The starting design was an 85-residue minibinder, comprising an N-terminal loop and two helices, which could not be placed reliably on its target, the flagellar transcriptional activator FlhD from Betaproteobacteria. All structures and all shifts in binding described here came from computation, not experiment.

Target sequence: MGKLELSQVQIANLNMLILIAECAKHDNAIACSRFGLDADQAEFLASLDLQDILSLVTHLGDECLFPPRADLVQVLAWPPQLAGALLMVHPAQAARPVRPACPVDGSALP

Starting sequence: MSEDDDFNFSLEQLRRQIRAFDIFLELFRRDLRAYREALRRAGGGSEELRRIIRFLEYIIRRLQENRRVFEEMYERQEAEEEEEQ

Predicted complex (target, then binder):
């Protein structure tokens, strides 16, 4: 009986999928807006229970399901107080963290 | 449900995942406290704040349940390794 060890990439995938799936089960529209999903993606993720997610993560290997946005380094180099305004000019692609990493919701905008 | 026995994780992997849940739970509980205070300051009349609070309460409950599943796996694996020694 072998013991399973998840890589750091698999652990990241697992935690993102758990959070996204629980959010999508609660409110499809919120999951779409927070995680950059379309409605079909959110509906599929809402259908997954914990066992489904564990099976998916263990069989996907080291493939990162949530790659960084193409301009990640530029975003991280921005002054934190300006990041929200600058992100409005450069909308992100579909890759999302568990929570938005930048203050796009206006709380950091002057 | 019964498929929990299909995943024989090491104790270290299970501990890592339990720690991850604890981190997420603390962040959501911190948010929940902040939104409850904001609702109190608004006199209880904000439907938007009530929606956010219900969402946070739901997520905290679900993550606690998921954490409990991993805690049970940890206890089973710990007992199994004691028998093997």
């Amino acid at each position: 009986m072998g013991k399973l060890e998840l890589s750091q990439v698999q652990i990241a995938n697992l935690n993102m999928l758990i959070l996204i799936a629980e959010c999508a089960k609660h409110d499809n529209a919120i999951a779409c807006s927070r995680f950059g999903l379309d409605a079909d993606q959110a509906e599929f993720l809402a259908s997954l229970d914990l066992q489904d997610i564990l099976s998916l993560v263990t069989h996907l290997g080291d493939e990162c399901l949530f790659p960084p946005r193409a301009d990640l380094v530029q975003v991280l180099a921005w002054p934190p107080q300006l990041a929200g305004a600058l992100l409005m000019v450069h909308p992100a692609q579909a890759a999302r963290p568990v929570r938005p990493a930048c203050p796009v919701d206006g709380s950091a905008l002057p | 449900m019964s498929e929990d026995d299909d995943f024989n994780f090491s104790l270290e992997q299970l501990r890592r995942q339990i720690r991850a849940f604890d981190i997420f739970l603390e962040l959501f509980r911190r948010d929940l406290r902040a939104y409850r205070e904001a609702l109190r300051r608004a006199g209880g009349g904000s439907e938007e704040l009530r929606r956010i609070i219900r969402f946070l309460e739901y997520i905290i409950r679900r993550l606690q349940e998921n954490r409990r599943v991993f805690e049970e796996m940890y206890e089973r694996q710990e007992a199994e390794e004691e028998e093997e020694q």

Each design was made from the best one so far, the incumbent, and compared with it. Residues belong to the binder unless assigned to the target.

Design 1 combined Glu3→Ala in the loop with Phe55→Val and Leu63→Met in helix 2, and was inferior to the start by the score. It too lacked a reliable binding position, so contacts offered no explanation. The start remained the incumbent.

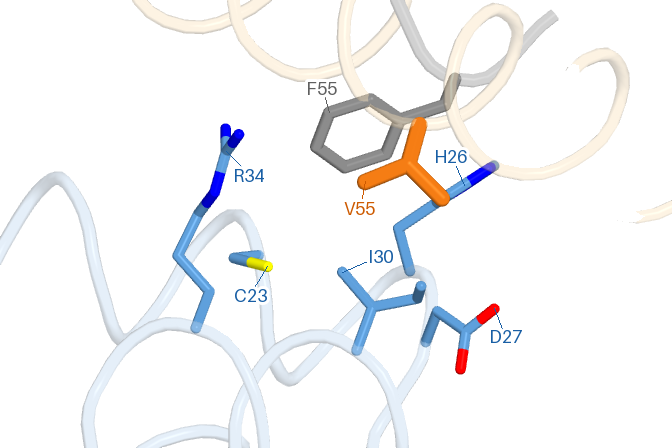
Phe55→Val near target Cys23, His26, Asp27, Ile30 and Arg34, with the old side chain gray, the new one orange and target residues blue. Each close-up shows one of several predicted models, with close polar atoms joined by dashes; the text counts only contacts that most of the models share.

Design 2 carried Gln13→Thr, Phe55→Val and Asn66→His, and was expected to be a much stronger binder. A defined interface emerged. In helix 1, Thr13 lay against target Leu6 and hydrogen-bonded to its backbone and to target Glu5. In helix 2, Val55 met target Asp27 and Ile30, while His66 hydrogen-bonded to target Glu22 and rested on target Leu50. Threonine and histidine can each combine hydrogen bonding with packing, which may have anchored the helices, although no change was isolated. All three were carried forward.

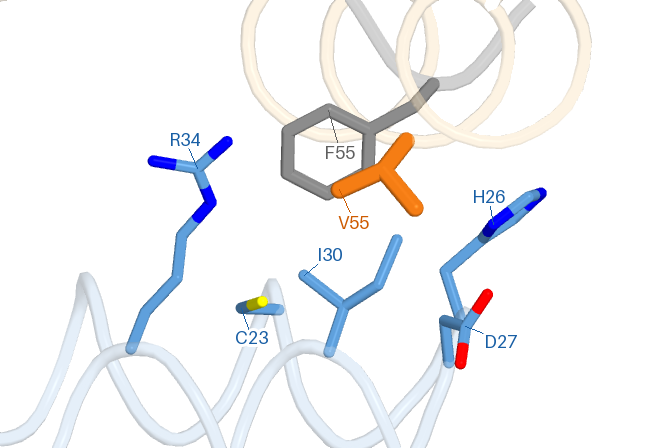
Phe55→Val beside target Asp27, Ile30 and neighbouring residues.

Design 3, with Phe21→Tyr and Phe28→Met in helix 1, was inferior by the score and was discarded. Tyr21 preserved the contact with target Ile18, but Met28 only grazed target Leu19, against which phenylalanine had packed. A flexible chain may have covered this hydrophobic patch less well than a ring, or the new hydroxyl may have been unwelcome beside isoleucine.

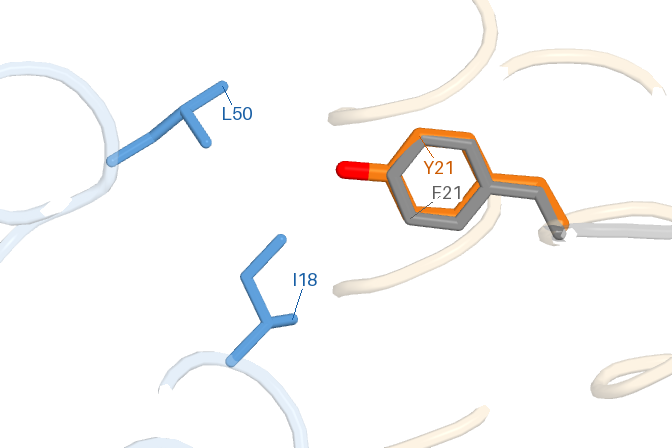
Phe21→Tyr with target Ile18 and Leu50.

Design 4 introduced Asp5→Leu and Ser10→Thr into the loop and was superior by the score. Thr10 kept the backbone hydrogen bond to target Leu4 and packed against target Lys3 and Glu5, although positions 10 and 13 both lost hydrogen bonds to that glutamate. The β-branched threonine may have favoured an extended backbone suited to this pairing. Asp5 had brushed target Gln51, whereas Leu5 had no persistent partner in this model. Both changes entered the incumbent.

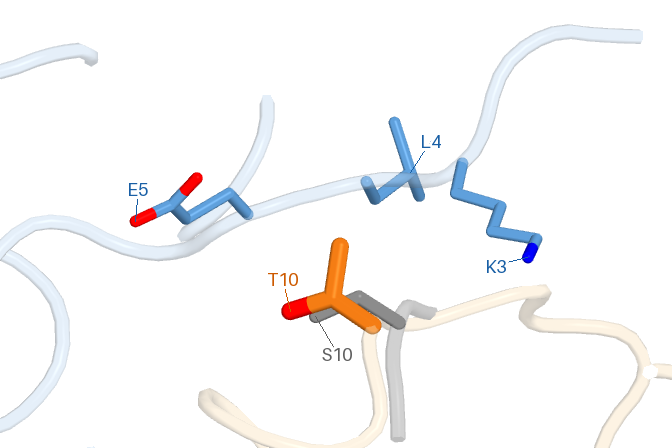
Ser10→Thr alongside target Lys3, Leu4 and Glu5.

Design 5 placed Ile59→Met and Glu81→Ala in helix 2 and was expected to be a stronger binder. Ile59 had touched target Glu22 and Cys23; the longer, unbranched methionine kept the cysteine contact and reached target Leu19. Ala81 gave up a salt bridge to target Lys3. Better hydrophobic packing plausibly outweighed that loss, though the changes were not tested apart. This design became the incumbent.

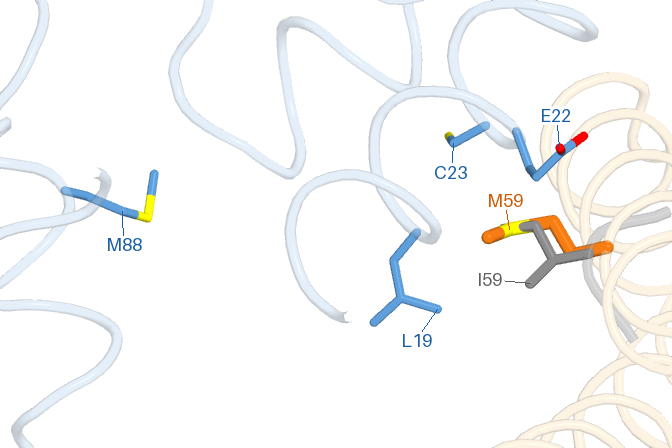
Ile59→Met among target Leu19, Glu22, Cys23 and Met88.

In design 6, Phe9→Tyr and Glu80→Thr gave a binder expected to be weaker, and neither was kept. Phe9 had nestled among target Leu4, Leu6, Leu54 and Thr58. Tyrosine retained the leucine contacts but hydrogen-bonded to the threonine instead of packing against it, perhaps too little return for burying a hydroxyl. Thr80 lost a marginal contact with target Lys3.

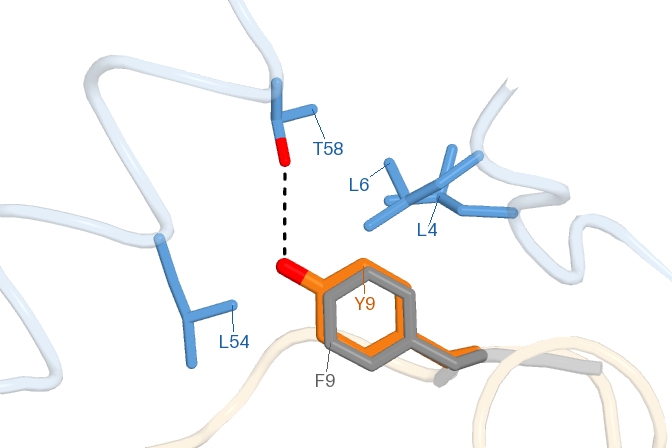
Phe9→Tyr among target Leu4, Leu6, Leu54 and Thr58.

Design 7 paired Glu3→Val with Glu80→Lys and was about level with the incumbent by the score. The glutamates, near opposite ends of the chain, had only skimmed target Gln51 and Lys3, respectively, and their replacements made no lasting contact. Both sites appeared peripheral, and design 5 stood.

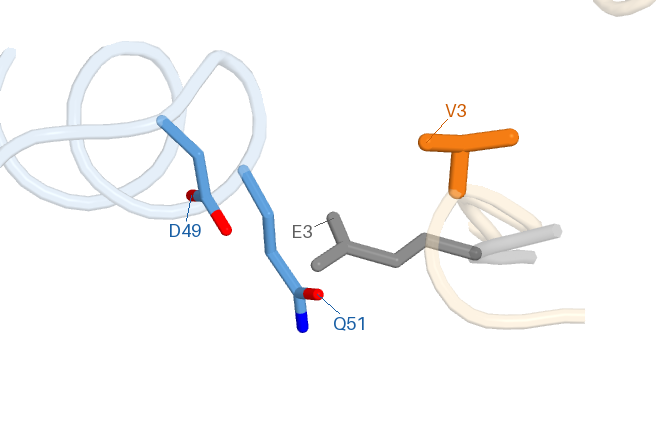
Glu3→Val near target Asp49 and Gln51.

Design 8, bearing Asn8→Lys and Thr13→Lys, was far inferior by the score and was rejected. Lys13 still bonded to the backbone of target Leu6 and also reached target Ile11. Lys8, however, lost asparagine's packing on target Lys3, and neither it nor Thr10 retained a backbone bond to target Leu4. Phe7 and Phe9 also left target Ser55 and Thr58, respectively, suggesting that the loop had loosened as a whole.

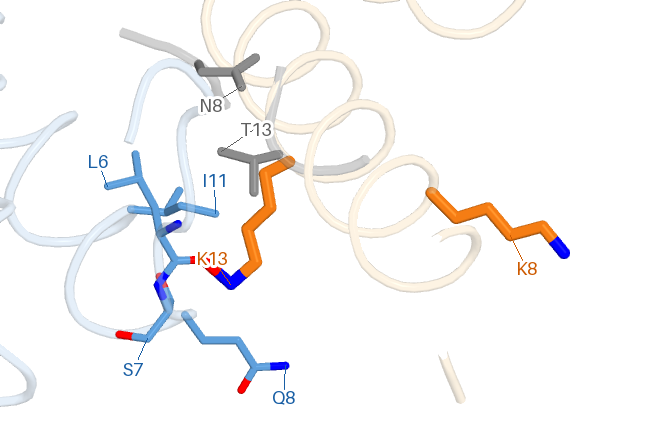
Thr13→Lys and Asn8→Lys with target Leu6, Ser7, Gln8 and Ile11, the old binder superimposed on the new pose.

Design 9 contained Phe9→Glu and Gln17→Arg and was expected to be a much weaker binder. It had no dependable placement and was dropped. Glutamate put a charge where Phe9 had sat among target leucines, while arginine replaced a helix 1 glutamine that touched target Leu14 and hydrogen-bonded to target Asn15. Either change could have disrupted the interface.

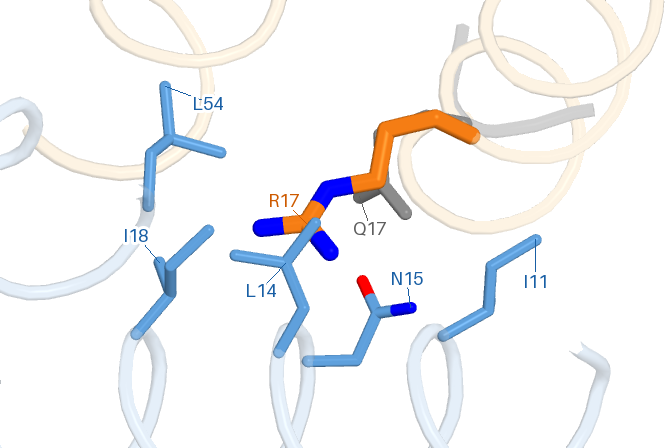
Gln17→Arg near target Ile11, Leu14, Asn15 and Ile18, the variant superimposed on the earlier design's pose.

Design 10 brought together Phe9→Tyr, Arg16→Ala and Tyr58→Leu, and proved far inferior by the score. Tyr9 again traded packing for a hydrogen bond at target Thr58. Ala16 no longer reached target Ile11, and Leu58 kept only target His26, where tyrosine had also covered target Glu22 and Lys25. Reduced coverage by both helices may have compounded a cost at position 9. The incumbent was unchanged.

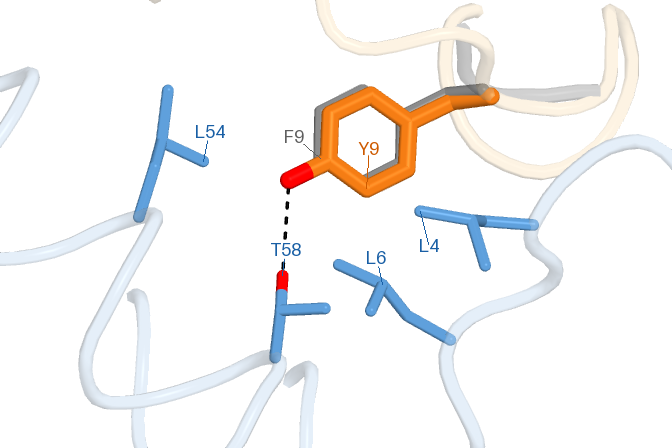
Phe9→Tyr with target Thr58, Leu4, Leu6 and Leu54.

With Leu5→Phe and Phe70→Leu, design 11 was expected to be a far weaker binder and was set aside. In the incumbent's model, Leu5 lay against target Leu50 and Gln51, and Phe70 in helix 2 against target Leu50 and Leu54. Phe5 kept only the glutamine contact, and Leu70 had no stable partner. Since the exchange preserved composition, this patch seemed to depend on where each hydrophobic shape sat.

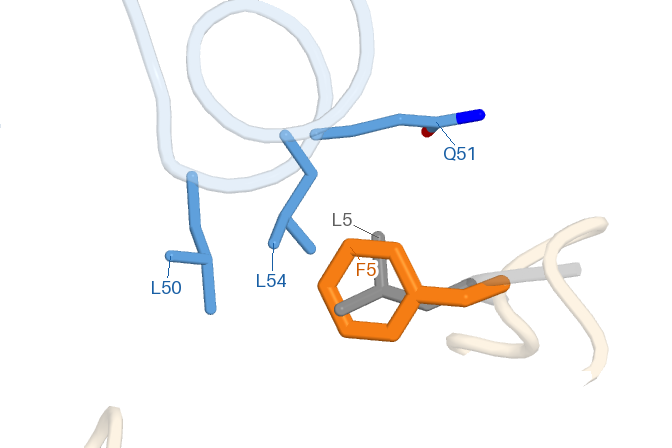
Leu5→Phe beside target Leu50, Gln51 and Leu54.

Design 12 made the changes Arg62→Lys and Glu80→Asp, with essentially no effect on the score. Lys62 still packed against target Glu22 but lacked arginine's salt bridge, and Asp80 lost a faint contact with target Lys3. Target Glu22 gained a hydrogen bond from Tyr58 and packing from Met59, possibly in compensation. Neither change was adopted.

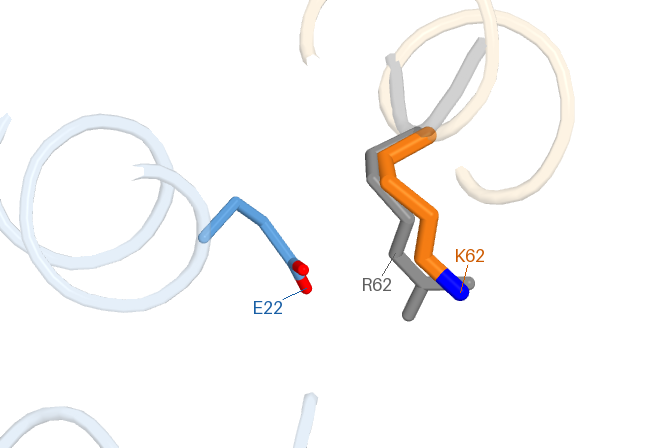
Arg62→Lys at target Glu22, the old binder superimposed on the new pose.

Design 13 comprised Leu5→Met, Leu63→Met and His66→Tyr, and was expected to bind about as well as the incumbent. Tyr66 reproduced histidine's contacts, including the hydrogen bond to target Glu22, and added target Ile18. Position 63 shifted from target Leu19 to target Ile18, while Met5 exchanged leucine's packing for light contact with target Gln51 and Leu54. Gains and losses may have cancelled, and design 5 was retained.

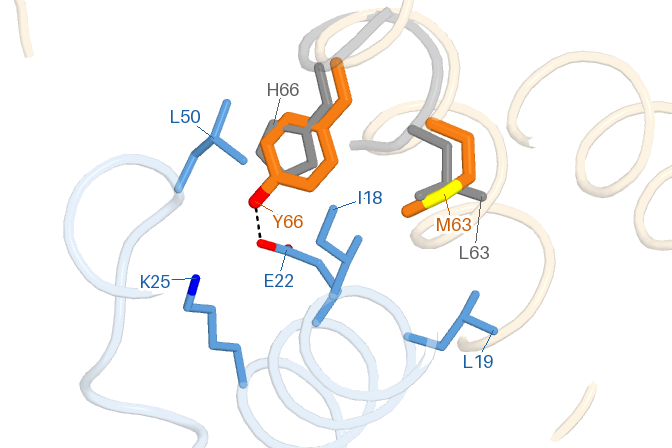
His66→Tyr and Leu63→Met among target Ile18, Leu19, Glu22, Lys25 and Leu50.

Design 14, with Gln17→Leu, Arg51→Ile and Tyr58→Phe, was greatly inferior by the score. It could not be positioned with confidence and was abandoned. Each change removed a polar group: the amide bonded to target Asn15, the charge paired with target Asp27, and the hydroxyl of the ring lying on target Glu22, Lys25 and His26. Such groups may have helped fix the register of the helices, but their separate contributions were unresolved.

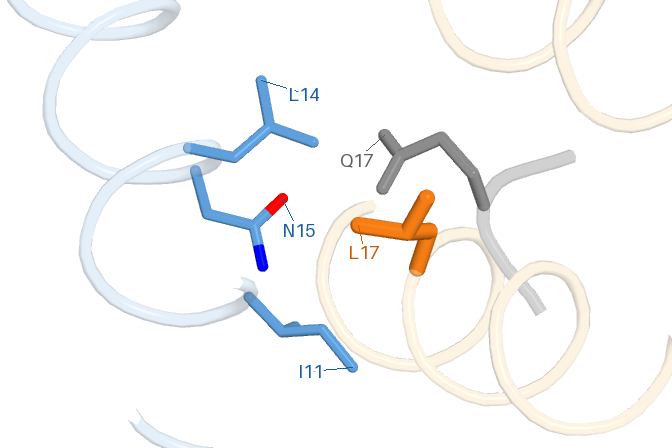
Gln17→Leu with target Ile11, Leu14 and Asn15.

Design 15, with Leu27→Ala and Leu56→Asp, was superior by the score. Neither leucine had engaged the target consistently, nor did Ala27, but Asp56 in helix 2 formed a salt bridge with target Arg34. That charge pair was the likeliest explanation, though it was not isolated. Elsewhere, Phe7 gained target Thr58, Met59 replaced Tyr58 against target Glu22, and Val55 left target His26. Both changes passed into the incumbent.

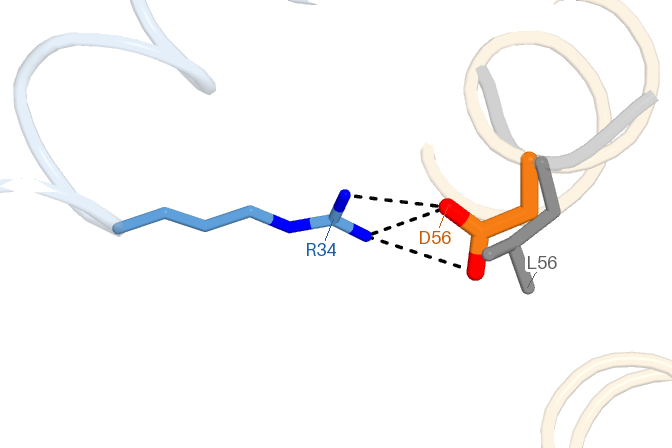
Leu56→Asp opposite target Arg34.

Design 16 joined Thr13→Arg to His66→Asn and was expected to be a weaker binder. Arg13 touched target Leu6 and Ile11 but lost the backbone hydrogen bond, while Arg16 and Gln17 ceased packing on target Ile11 and Leu14, possibly through crowding. Asn66 still hydrogen-bonded to target Glu22 but lacked the ring's packing there and on target Leu50. Design 15 remained the incumbent.

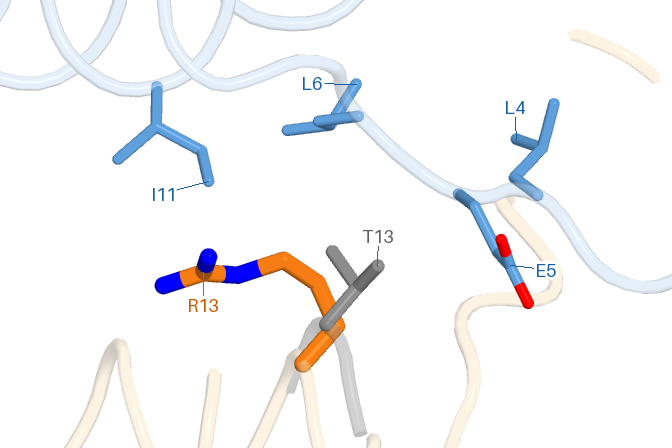
Thr13→Arg near target Leu4, Glu5, Leu6 and Ile11.

In design 17, Thr10→Val and Arg54→Ala produced a design far inferior by the score, and both were discarded. Position 54 only grazed target His26 before and after. Val10 kept threonine's packing on target Lys3 and Glu5 but lost the backbone bond to target Leu4. Leu5 left target Gln51, Phe7 left target Leu54 and Ser55, and Asp6 approached the like-charged target Glu5. The hydroxyl shared by serine and threonine may therefore have helped organise the loop.

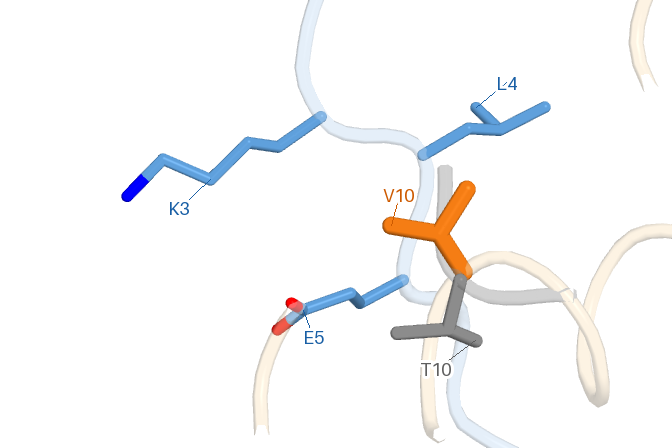
Thr10→Val alongside target Lys3, Leu4 and Glu5.

Design 18 incorporated Ser2→Tyr, Ile18→Leu and Tyr58→His, and was comparable to the incumbent by the score, without replacing it. Positions 2 and 18 stayed clear of sustained contact. His58 preserved the packing on target His26 and hydrogen-bonded to the backbone of target Glu22, suggesting that another polar ring could serve there.

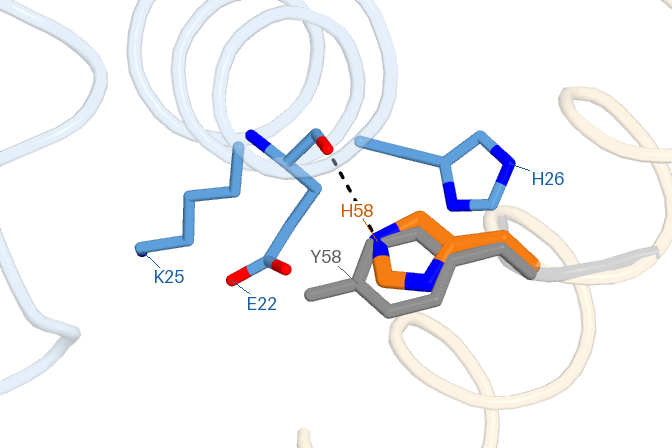
Tyr58→His with target Glu22, Lys25 and His26.

The best design overall was design 15, which was far superior to the start by the score and had a confidently predicted interface. It carried Asp5→Leu, Ser10→Thr, Gln13→Thr, Leu27→Ala, Phe55→Val, Leu56→Asp, Ile59→Met, Asn66→His and Glu81→Ala.

Final sequence: MSEDLDFNFTLETLRRQIRAFDIFLEAFRRDLRAYREALRRAGGGSEELRRIIRVDEYMIRRLQEHRRVFEEMYERQEAEAEEEQ

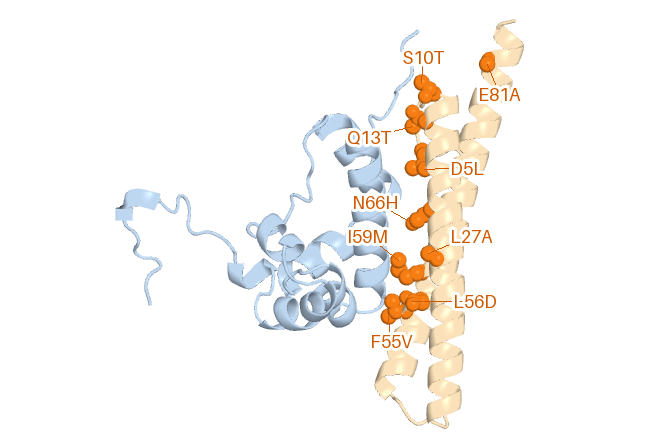
The final complex, with the target pale blue, the binder pale orange and side chains differing from the start shown as orange spheres.

Because changes came in groups, preferences at single positions remained inferences. The predictions favoured a loop paired with the backbone of target Leu4 through Asn8 and Thr10, followed by a compact hydrogen-bonding Thr13 at target Leu6. They favoured nonpolar side chains, namely Leu5, Phe7, Phe9 and Phe70, over the target surface from Leu50 to Thr58, and Phe21, Phe24, Phe28, Met59 and Leu63 around target Ile18 and Leu19. Polar partners completed the modelled interface: Gln17 for target Asn15, Arg51 for target Asp27, Asp56 for target Arg34, and a basic residue at 62 with a hydrogen-bonding ring at 66 for target Glu22. Valine at 55 fitted beside target Ile30, and a polar ring at 58 beside target His26. The predictions disfavoured designs that added polarity at 9, placed long basic side chains at 8 or 13, removed the hydroxyl at 10, gave up the rings at 28, 58, 66 or 70, or replaced matched polar groups with hydrophobic ones.